A methionine sat on a helix beside a strand valine, in a site that combined nonpolar side chains with several aspartates. It belonged to the target, a DUF6894 domain-containing protein from Aurantimonadaceae, and the binder was a nanobody. Every structure and binding outcome here came from computation rather than experiment.

Target sequence: MARYFFDVQDGPDFVKDEDGHDCAAISDVRIAAMKALPAMIGARIPDGDGYRVSVIVRDDEDHAIYRASLTLESTWLSNRDGQ

Starting nanobody: QVQLQESGGGLVQAGGSLRLSCKASGITLKSYKMTWYRQAPGKERELVALIDRFGRTDTVDSVKGRFTISRDNVQNTVYLEMNNLKPEDTAVYYCNAVSYFTDKQYWGQGTQVTVSS

The predicted pose of the binder on its target:
């Protein structure tokens, strides 16, 4: 068991994890981060054509050891105004 | 030693207002999905309102437009502002915190809200 801290960057908003979570194995860190990312986005529709949320995991010595991100990018493919 | 402490319940006349508070210790509420539940006598516990770690809120249809969930990160407290209360809103109201990264949940002890005719 080791304790890990899951910080979140949601666009300009940053939330530091001061509580921490115990994980039995380091592979659980990846699973927890990957599972949480879709839940954090939910049904949100971003204002622009890009959106990114990242989980940054620190160990108990305050070292960043893992990062996972979800990025949403969109663009219109029709040239309706330029013709 | 995580604790969630609800307060602000009581007896109120129909049409009245109450503001419930859920103060946390041992966790930073901003990092959790926070939910208010209620349970009326003889009924199942039901979701009332939630606020996620990014401040997005949702409320059940029966209270939409009357109840508002909010969070004060400085006070580490979640609120439920209840307006235009009805006798059907009579219940014990519970605060709940759910981790995004594990299956851990925390519950408060509940606060009684009684709305008289």
């Amino acid at each position: 068991m080791a304790r890990y801290f899951f910080d979140v960057q949601d666009g300009p908003d940053f939330v530091k994890d001061e509580d921490g979570h115990d994980c039995a194995a380091i592979s659980d860190v990846r699973i927890a981060a990957m599972k949480a990312l879709p839940a954090m986005i939910g049904a949100r529709i971003p204002d622009g054509d890009g959106y990114r949320v990242s989980v940054i995991v620190r160990d108990d010595e305050d070292h960043a050891i893992y990062r996972a991100s979800l990025t949403l990018e969109s663009t219109w493919l029709s040239n309706r105004d330029g013709q | 030693q995580v604790q969630l402490q609800e307060s602000g319940g009581g007896l109120v006349q129909a049409g009245g207002s109450l503001r419930l508070s859920c103060k946390a210790s041992g966790i930073t509420l901003k990092s959790y999905k926070m939910t208010w539940y209620r349970q009326a006598p003889g009924k199942e516990r039901e979701l009332v309102a939630l606020i996620d770690r990014f401040g997005r809120t949702d409320t059940v249809d029966s209270v939409k437009g009357r109840f508002t969930i909010s969070r004060d990160n400085v006070q580490n407290t979640v609120y439920l502002e209840m307006n235009n209360l009805k006798p059907e809103d009579t219940a014990v109201y519970y605060c709940n915190a759910v981790s995004y990264f594990t299956d851990k949940q925390y519950w408060g002890q509940g606060t009684q809200v009684t709305v008289s005719s």

Numbering runs sequentially along each chain, not by an antibody scheme. Edited residues were always the binder's, and the residues they touched were the target's. Each round began from the incumbent, the best design so far.

## Round 1

The edit was isoleucine in place of Arg53, which lay against target Val8 and Met40 from CDR2. Upon this edit, the complex was predicted to form more readily. Ile53 kept the Val8 contact, and binder Lys30 gained a salt bridge to target Glu18. The nonpolar patch probably suited a hydrocarbon better than a charge. This design became the incumbent.

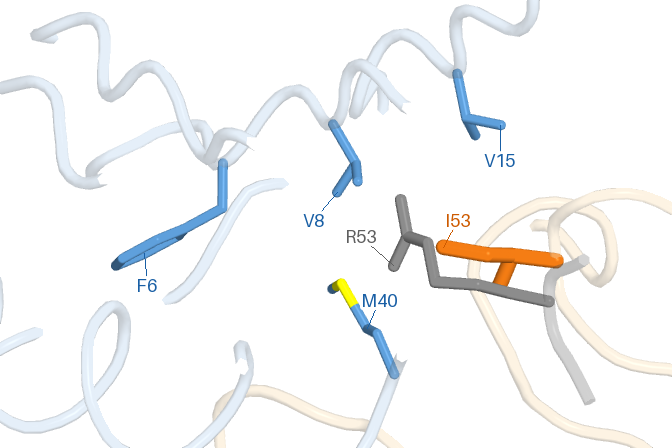
Isoleucine (orange) in place of Arg53 (gray), with target Phe6, Val8, Val15 and Met40 (blue). In every panel, a dashed line is a polar contact in that particular model; the text follows the consensus of the predictions, so the two can differ.

## Round 2

CDR1 received proline in place of Thr28, arginine in place of Ser31 and phenylalanine in place of Tyr32. The threonine had hydrogen-bonded to target Asp19, the serine had grazed Val15, Lys16 and Asp17, and the tyrosine had brushed Asp19 and His21. Together, the edits pushed predicted binding upward.

Arg31 formed a salt bridge with target Asp17 and a hydrogen bond to the Phe6 backbone. Pro28 rested on Asp19, Phe32 found no lasting partner, and binder Lys30 switched from Glu18 to Asp19. Positive charge plausibly suited this acidic loop, although the edits' contributions could not be separated. All three were carried forward.

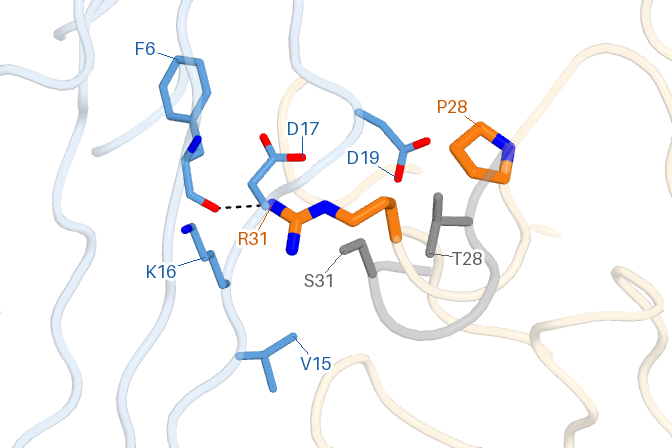
Arginine in place of Ser31 and proline in place of Thr28, with target Phe6, Asp17 and Asp19.

## Round 3

This round put serine in place of Asp52, histidine in place of Arg56 and tryptophan in place of Phe101. Asp52 had no steady partner, Arg56 formed salt bridges with target Asp10 and Asp13, and Phe101, in CDR3, nestled among Phe6, Val8, His21, Ala32 and Ala36. The predicted outcome was a large loss of affinity.

Ser52 grazed target Met40, His56 hydrogen-bonded to Arg44, and Trp101 traded Ala32 for Met40 and Val55. Losing the salt bridges may have outweighed these gains. The incumbent stood.

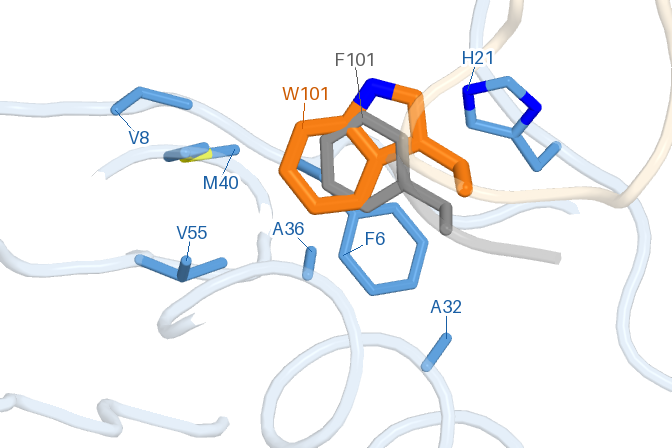
Tryptophan in place of Phe101, with target Phe6, His21, Ala32, Met40 and Val55.

## Round 4

Arginine in place of Lys30, valine in place of Ile53 and lysine in place of Arg56 altered contacts with target Asp19, the Val8–Met40 patch and the Asp10–Asp13 pair, respectively. The set was notable for sharply impairing predicted binding. No reliable pose emerged, so contacts could not explain why such conservative edits were rejected.

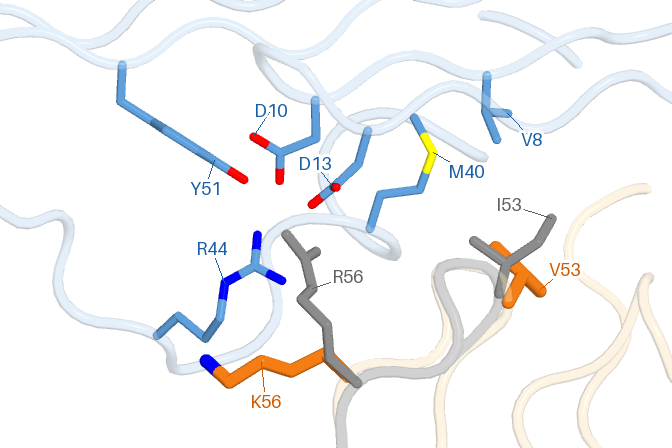
Lysine in place of Arg56 and valine in place of Ile53, overlaid on the incumbent's pose near target Val8, Asp10, Asp13 and Met40.

## Round 5

Serine in place of Arg31, threonine in place of Ile53 and serine in place of Tyr100 came together. Arg31 had engaged target Asp17, and Ile53 the Val8–Met40 patch. Tyr100 had covered Ala39 and Met40, its backbone hydrogen-bonded to that of Ala36. Upon these edits, the modelled complex formed far less readily. Its arrangement was uncertain, but small polar residues probably covered the nonpolar surface poorly. None was kept.

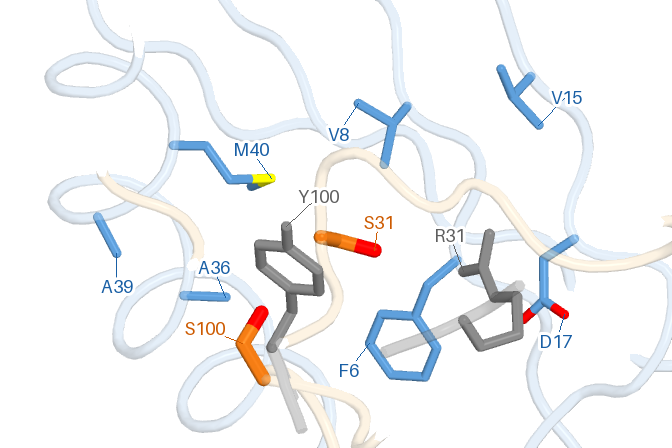
Serine in place of both Tyr100 and Arg31, with target Asp17, Ala36, Ala39 and Met40.

## Round 6

The edits were proline in place of Phe54, histidine in place of Arg56 and leucine in place of Phe101. Phe54 had spanned target Val8, Gln9, Asp10, Asp13, Val15 and Met40, Arg56 had paired with the strand aspartates, and Phe101 had occupied the pocket by Phe6. They drove predicted binding steeply downward and were discarded. No dependable pose remained, perhaps because two broad rings and a charge disappeared together.

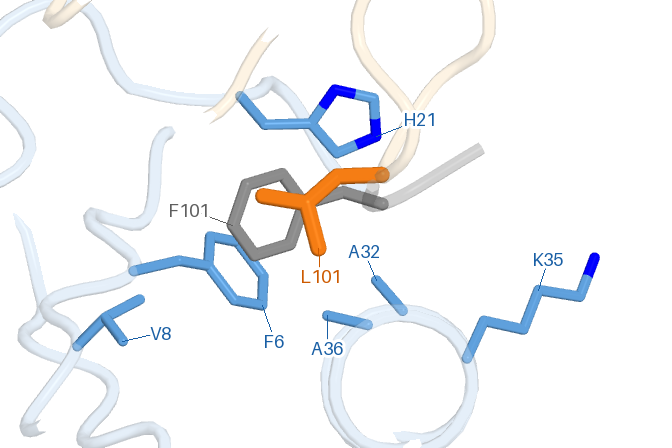
Leucine in place of Phe101, with target Phe6, Val8, His21, Ala32 and Ala36.

## Round 7

Glycine in place of Arg56 was tested alone. The arginine had bridged target Asp10 and Asp13, while lying near the like-charged Arg44. The prediction was a large loss of affinity.

Gly56 held no steady contact and the pose shifted, breaking binder Lys30's salt bridge and Tyr100's backbone hydrogen bond. Arg56 therefore seemed to anchor the nanobody despite the nearby positive charge, and it was retained.

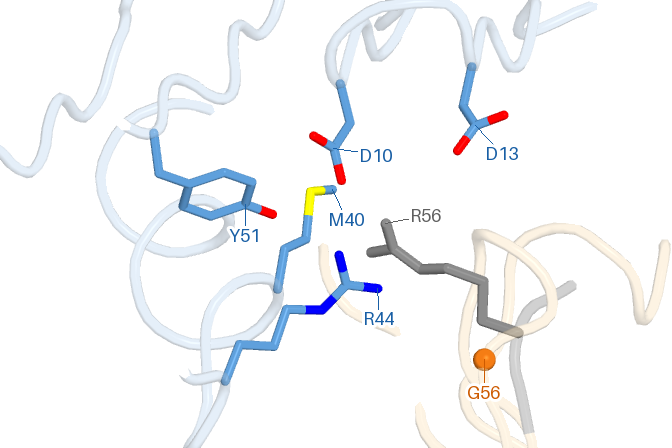
Glycine in place of Arg56, with target Asp10, Asp13 and Arg44.

## Round 8

Proline in place of Arg31 and glycine in place of Arg56 accompanied tryptophan in place of Thr102. The arginines had engaged the target's aspartates, whereas the threonine had only grazed Lys35. The combination proved instructive, as it greatly impaired predicted binding.

The pose moved, and Pro31 and Gly56 lacked stable partners. Trp102 reached target Phe6, His21 and Ala32, but this packing apparently could not replace the salt bridges. The incumbent remained.

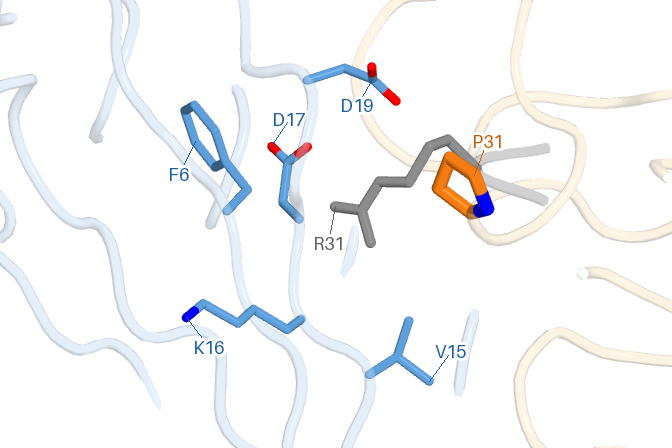
Proline in place of Arg31, with target Phe6, Asp17 and Asp19.

## Round 9

This variant carried lysine in place of Arg31, aspartate in place of Phe54 and asparagine in place of Asp103. The old residues had respectively bridged to target Asp17, covered the strands around Val8 and brushed Lys35. With these edits, the complex was expected to form much less readily. No pose was trustworthy, though Asp54 would plausibly be repelled by target Asp10 and Asp13. The edits were dropped.

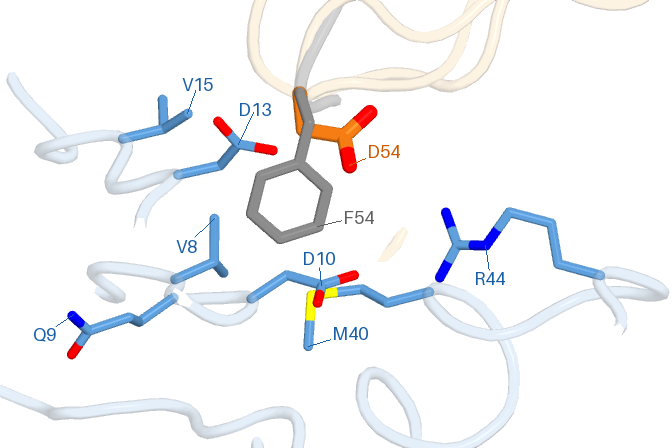
Aspartate in place of Phe54, overlaid on the incumbent's pose near target Val8, Asp10, Asp13 and Met40.

## Round 10

Leucine in place of Ile53, which touched target Val8 and Met40, joined serine in place of Thr102 and arginine in place of Asp103, both marginal neighbors of Lys35. Together they sent predicted binding sharply downward.

Leu53 touched only Val8, Ser102 grazed His21, and Arg103 approached the like-charged Lys35. Binder Phe54 also lost target Gln9 and Met40. Repulsion, poorer packing or both may have been responsible, and the incumbent stayed.

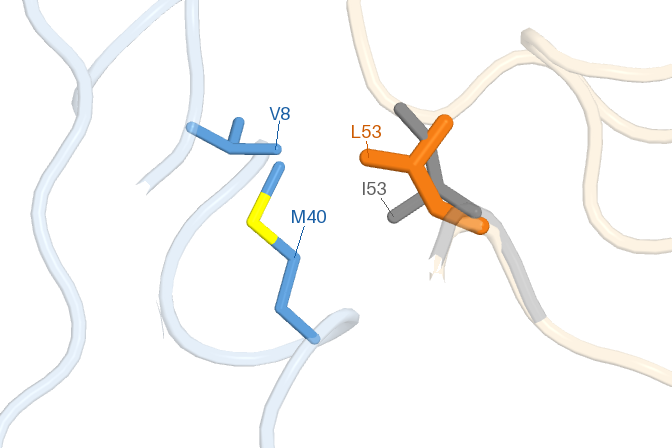
Leucine in place of Ile53, with target Val8 and Met40.

## Round 11

Valine in place of Arg31, leucine in place of Tyr100 and tyrosine in place of Phe101 changed the residues facing target Asp17, the helix at Ala39 and the Phe6 pocket. Computation indicated a large loss of affinity. Without a credible pose, the lost charge could not be distinguished from altered packing or a poorly accommodated hydroxyl. Nothing was carried forward.

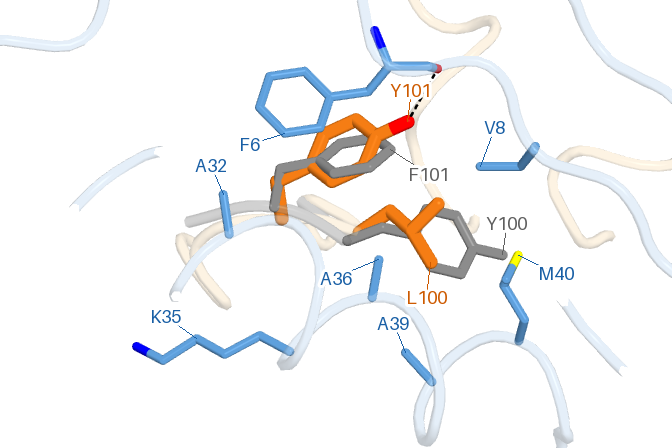
Tyrosine in place of Phe101 and leucine in place of Tyr100, with target Phe6, Ala36, Ala39 and Met40.

## Round 12

The sole edit was glutamate in place of Arg31, the partner of target Asp17 and the Phe6 backbone. It merited attention because it severely weakened predicted binding.

Glu31 sat near the negative charges of Asp17 and Asp19, and binder Lys30 lost its salt bridge. Attraction had probably become repulsion, supporting a preference for positive charge here. Arg31 was kept.

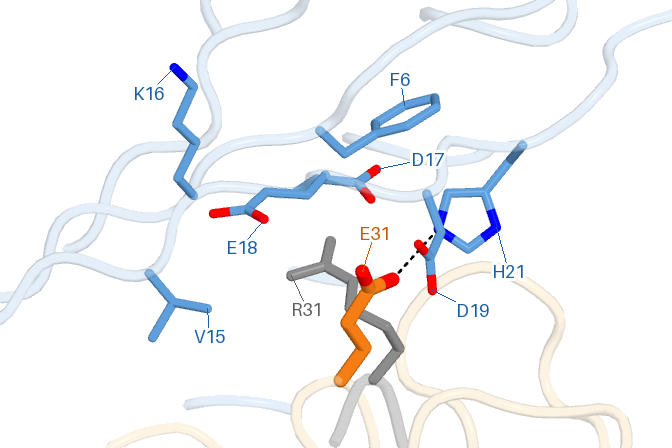
Glutamate in place of Arg31, with target Phe6, Asp17 and Asp19.

## Round 13

The round combined leucine in place of Pro28, lysine in place of Arg31 and alanine in place of Ser99. Pro28 had rested on target Asp19, Arg31 had held Asp17 and Phe6, and Ser99 had no regular partner. Upon these edits, the predicted complex formed far less readily.

Leu28 and Lys31 only skimmed the target around Asp19, Ala99 stayed unengaged, and binder Tyr100 lost its backbone hydrogen bond. Charge alone may not have substituted for arginine's reach and hydrogen bonding. The incumbent held.

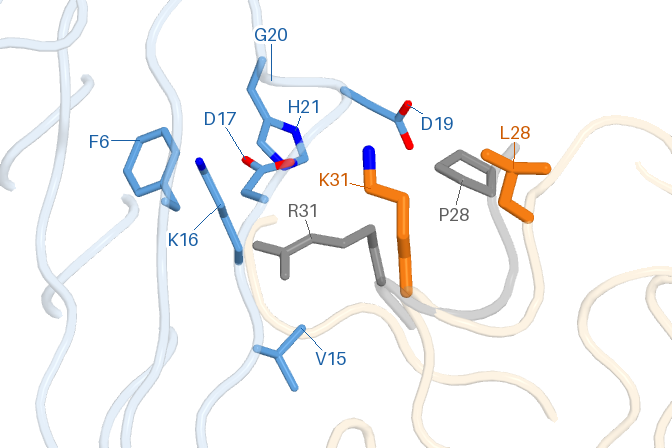
Lysine in place of Arg31 and leucine in place of Pro28, with target Asp17, Asp19, Gly20 and His21.

## Round 14

The edits were asparagine in place of Asp52, lysine in place of Tyr100 and serine in place of Asp103. Only the tyrosine had made substantial contact, along the target helix at Ala36, Ala39 and Met40. Predicted binding was pushed far downward. The pose was unresolved, but lysine may have suited that nonpolar face poorly. The variant was set aside.

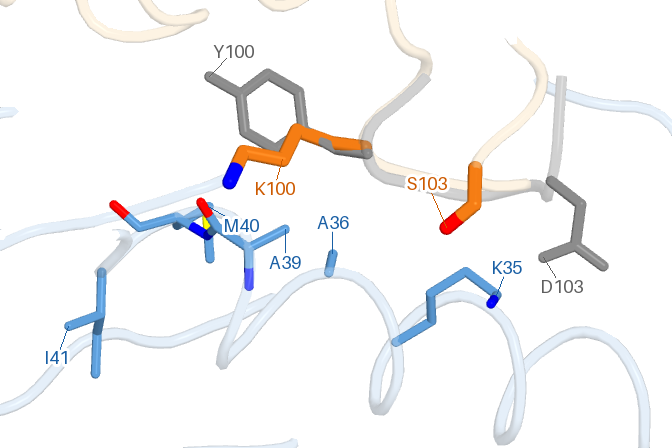
Lysine in place of Tyr100 and serine in place of Asp103, overlaid on the incumbent's pose near target Lys35, Ala39 and Met40.

## Round 15

Alanine in place of Arg31, asparagine in place of Tyr100 and aspartate in place of Thr102 affected contacts with target Asp17, the Ala39–Met40 surface and, marginally, Lys35. The computed result was a large drop in affinity. No convincing pose was found, possibly because both a salt bridge and aromatic packing were removed. The incumbent was unchanged.

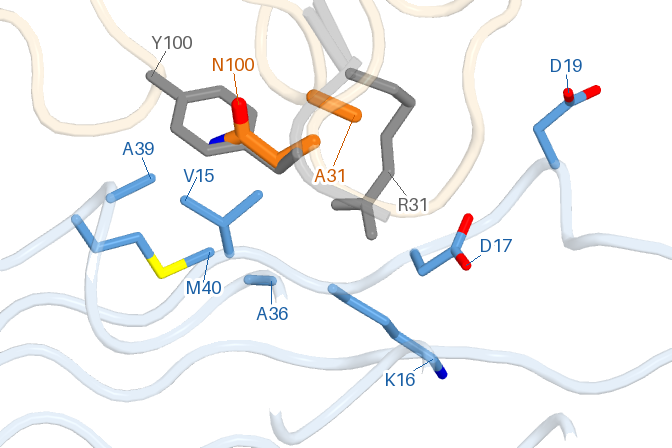
Asparagine in place of Tyr100 and alanine in place of Arg31, with target Asp17, Ala39 and Met40.

## Round 16

Proline in place of Arg56 came with isoleucine in place of Tyr100 and leucine in place of Phe101. The arginine had paired with target Asp10 and Asp13, and the rings had flanked Ala36. The set was notable for greatly impairing predicted binding. It gave no reliable pose, so the lost charge and lost rings were both possible causes, and it was not adopted.

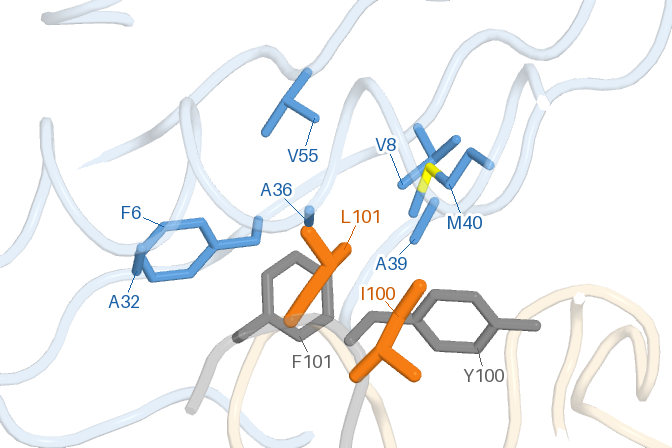
Leucine in place of Phe101 and isoleucine in place of Tyr100, with target Phe6, Ala36, Ala39 and Met40.

## What the predictions favored

The best design came from round 2, carrying Pro28, Arg31, Phe32 and Ile53. Its predicted binding far exceeded that of the start, and its modelled interface was moderately confident.

Final nanobody: QVQLQESGGGLVQAGGSLRLSCKASGIPLKRFKMTWYRQAPGKERELVALIDIFGRTDTVDSVKGRFTISRDNVQNTVYLEMNNLKPEDTAVYYCNAVSYFTDKQYWGQGTQVTVSS

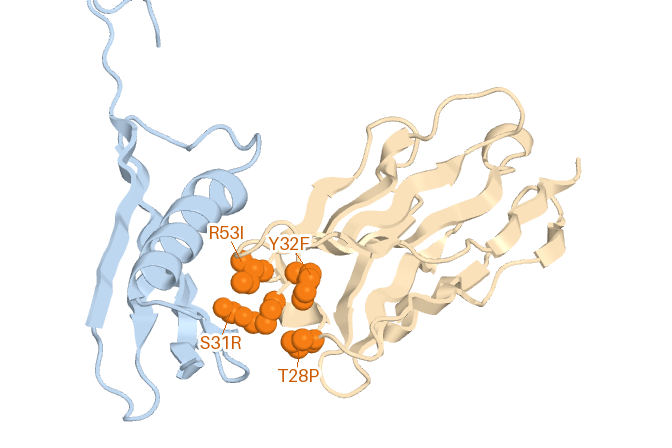
The whole final complex, with the target pale blue, the binder pale orange and side chains that differ from the start as orange spheres.

The predictions favored a nonpolar center with positive charges at its edges. Single edits supported isoleucine over arginine at binder position 53, against target Val8 and Met40. They also supported arginine at 31, facing Asp17, and at 56, facing Asp10 and Asp13. Binder Pro28 and Lys30 added contacts with target Asp19.

Binder Phe54, Tyr100 and Phe101 supplied aromatic packing on the strands, the helix and the pocket between them. These rings appeared worth keeping, although none was replaced alone. The predictions argued against acidic side chains facing the target's aspartates, against removing either anchoring arginine and, less certainly, against positive charge near target Lys35 or assuming that a similar side chain would serve equally well.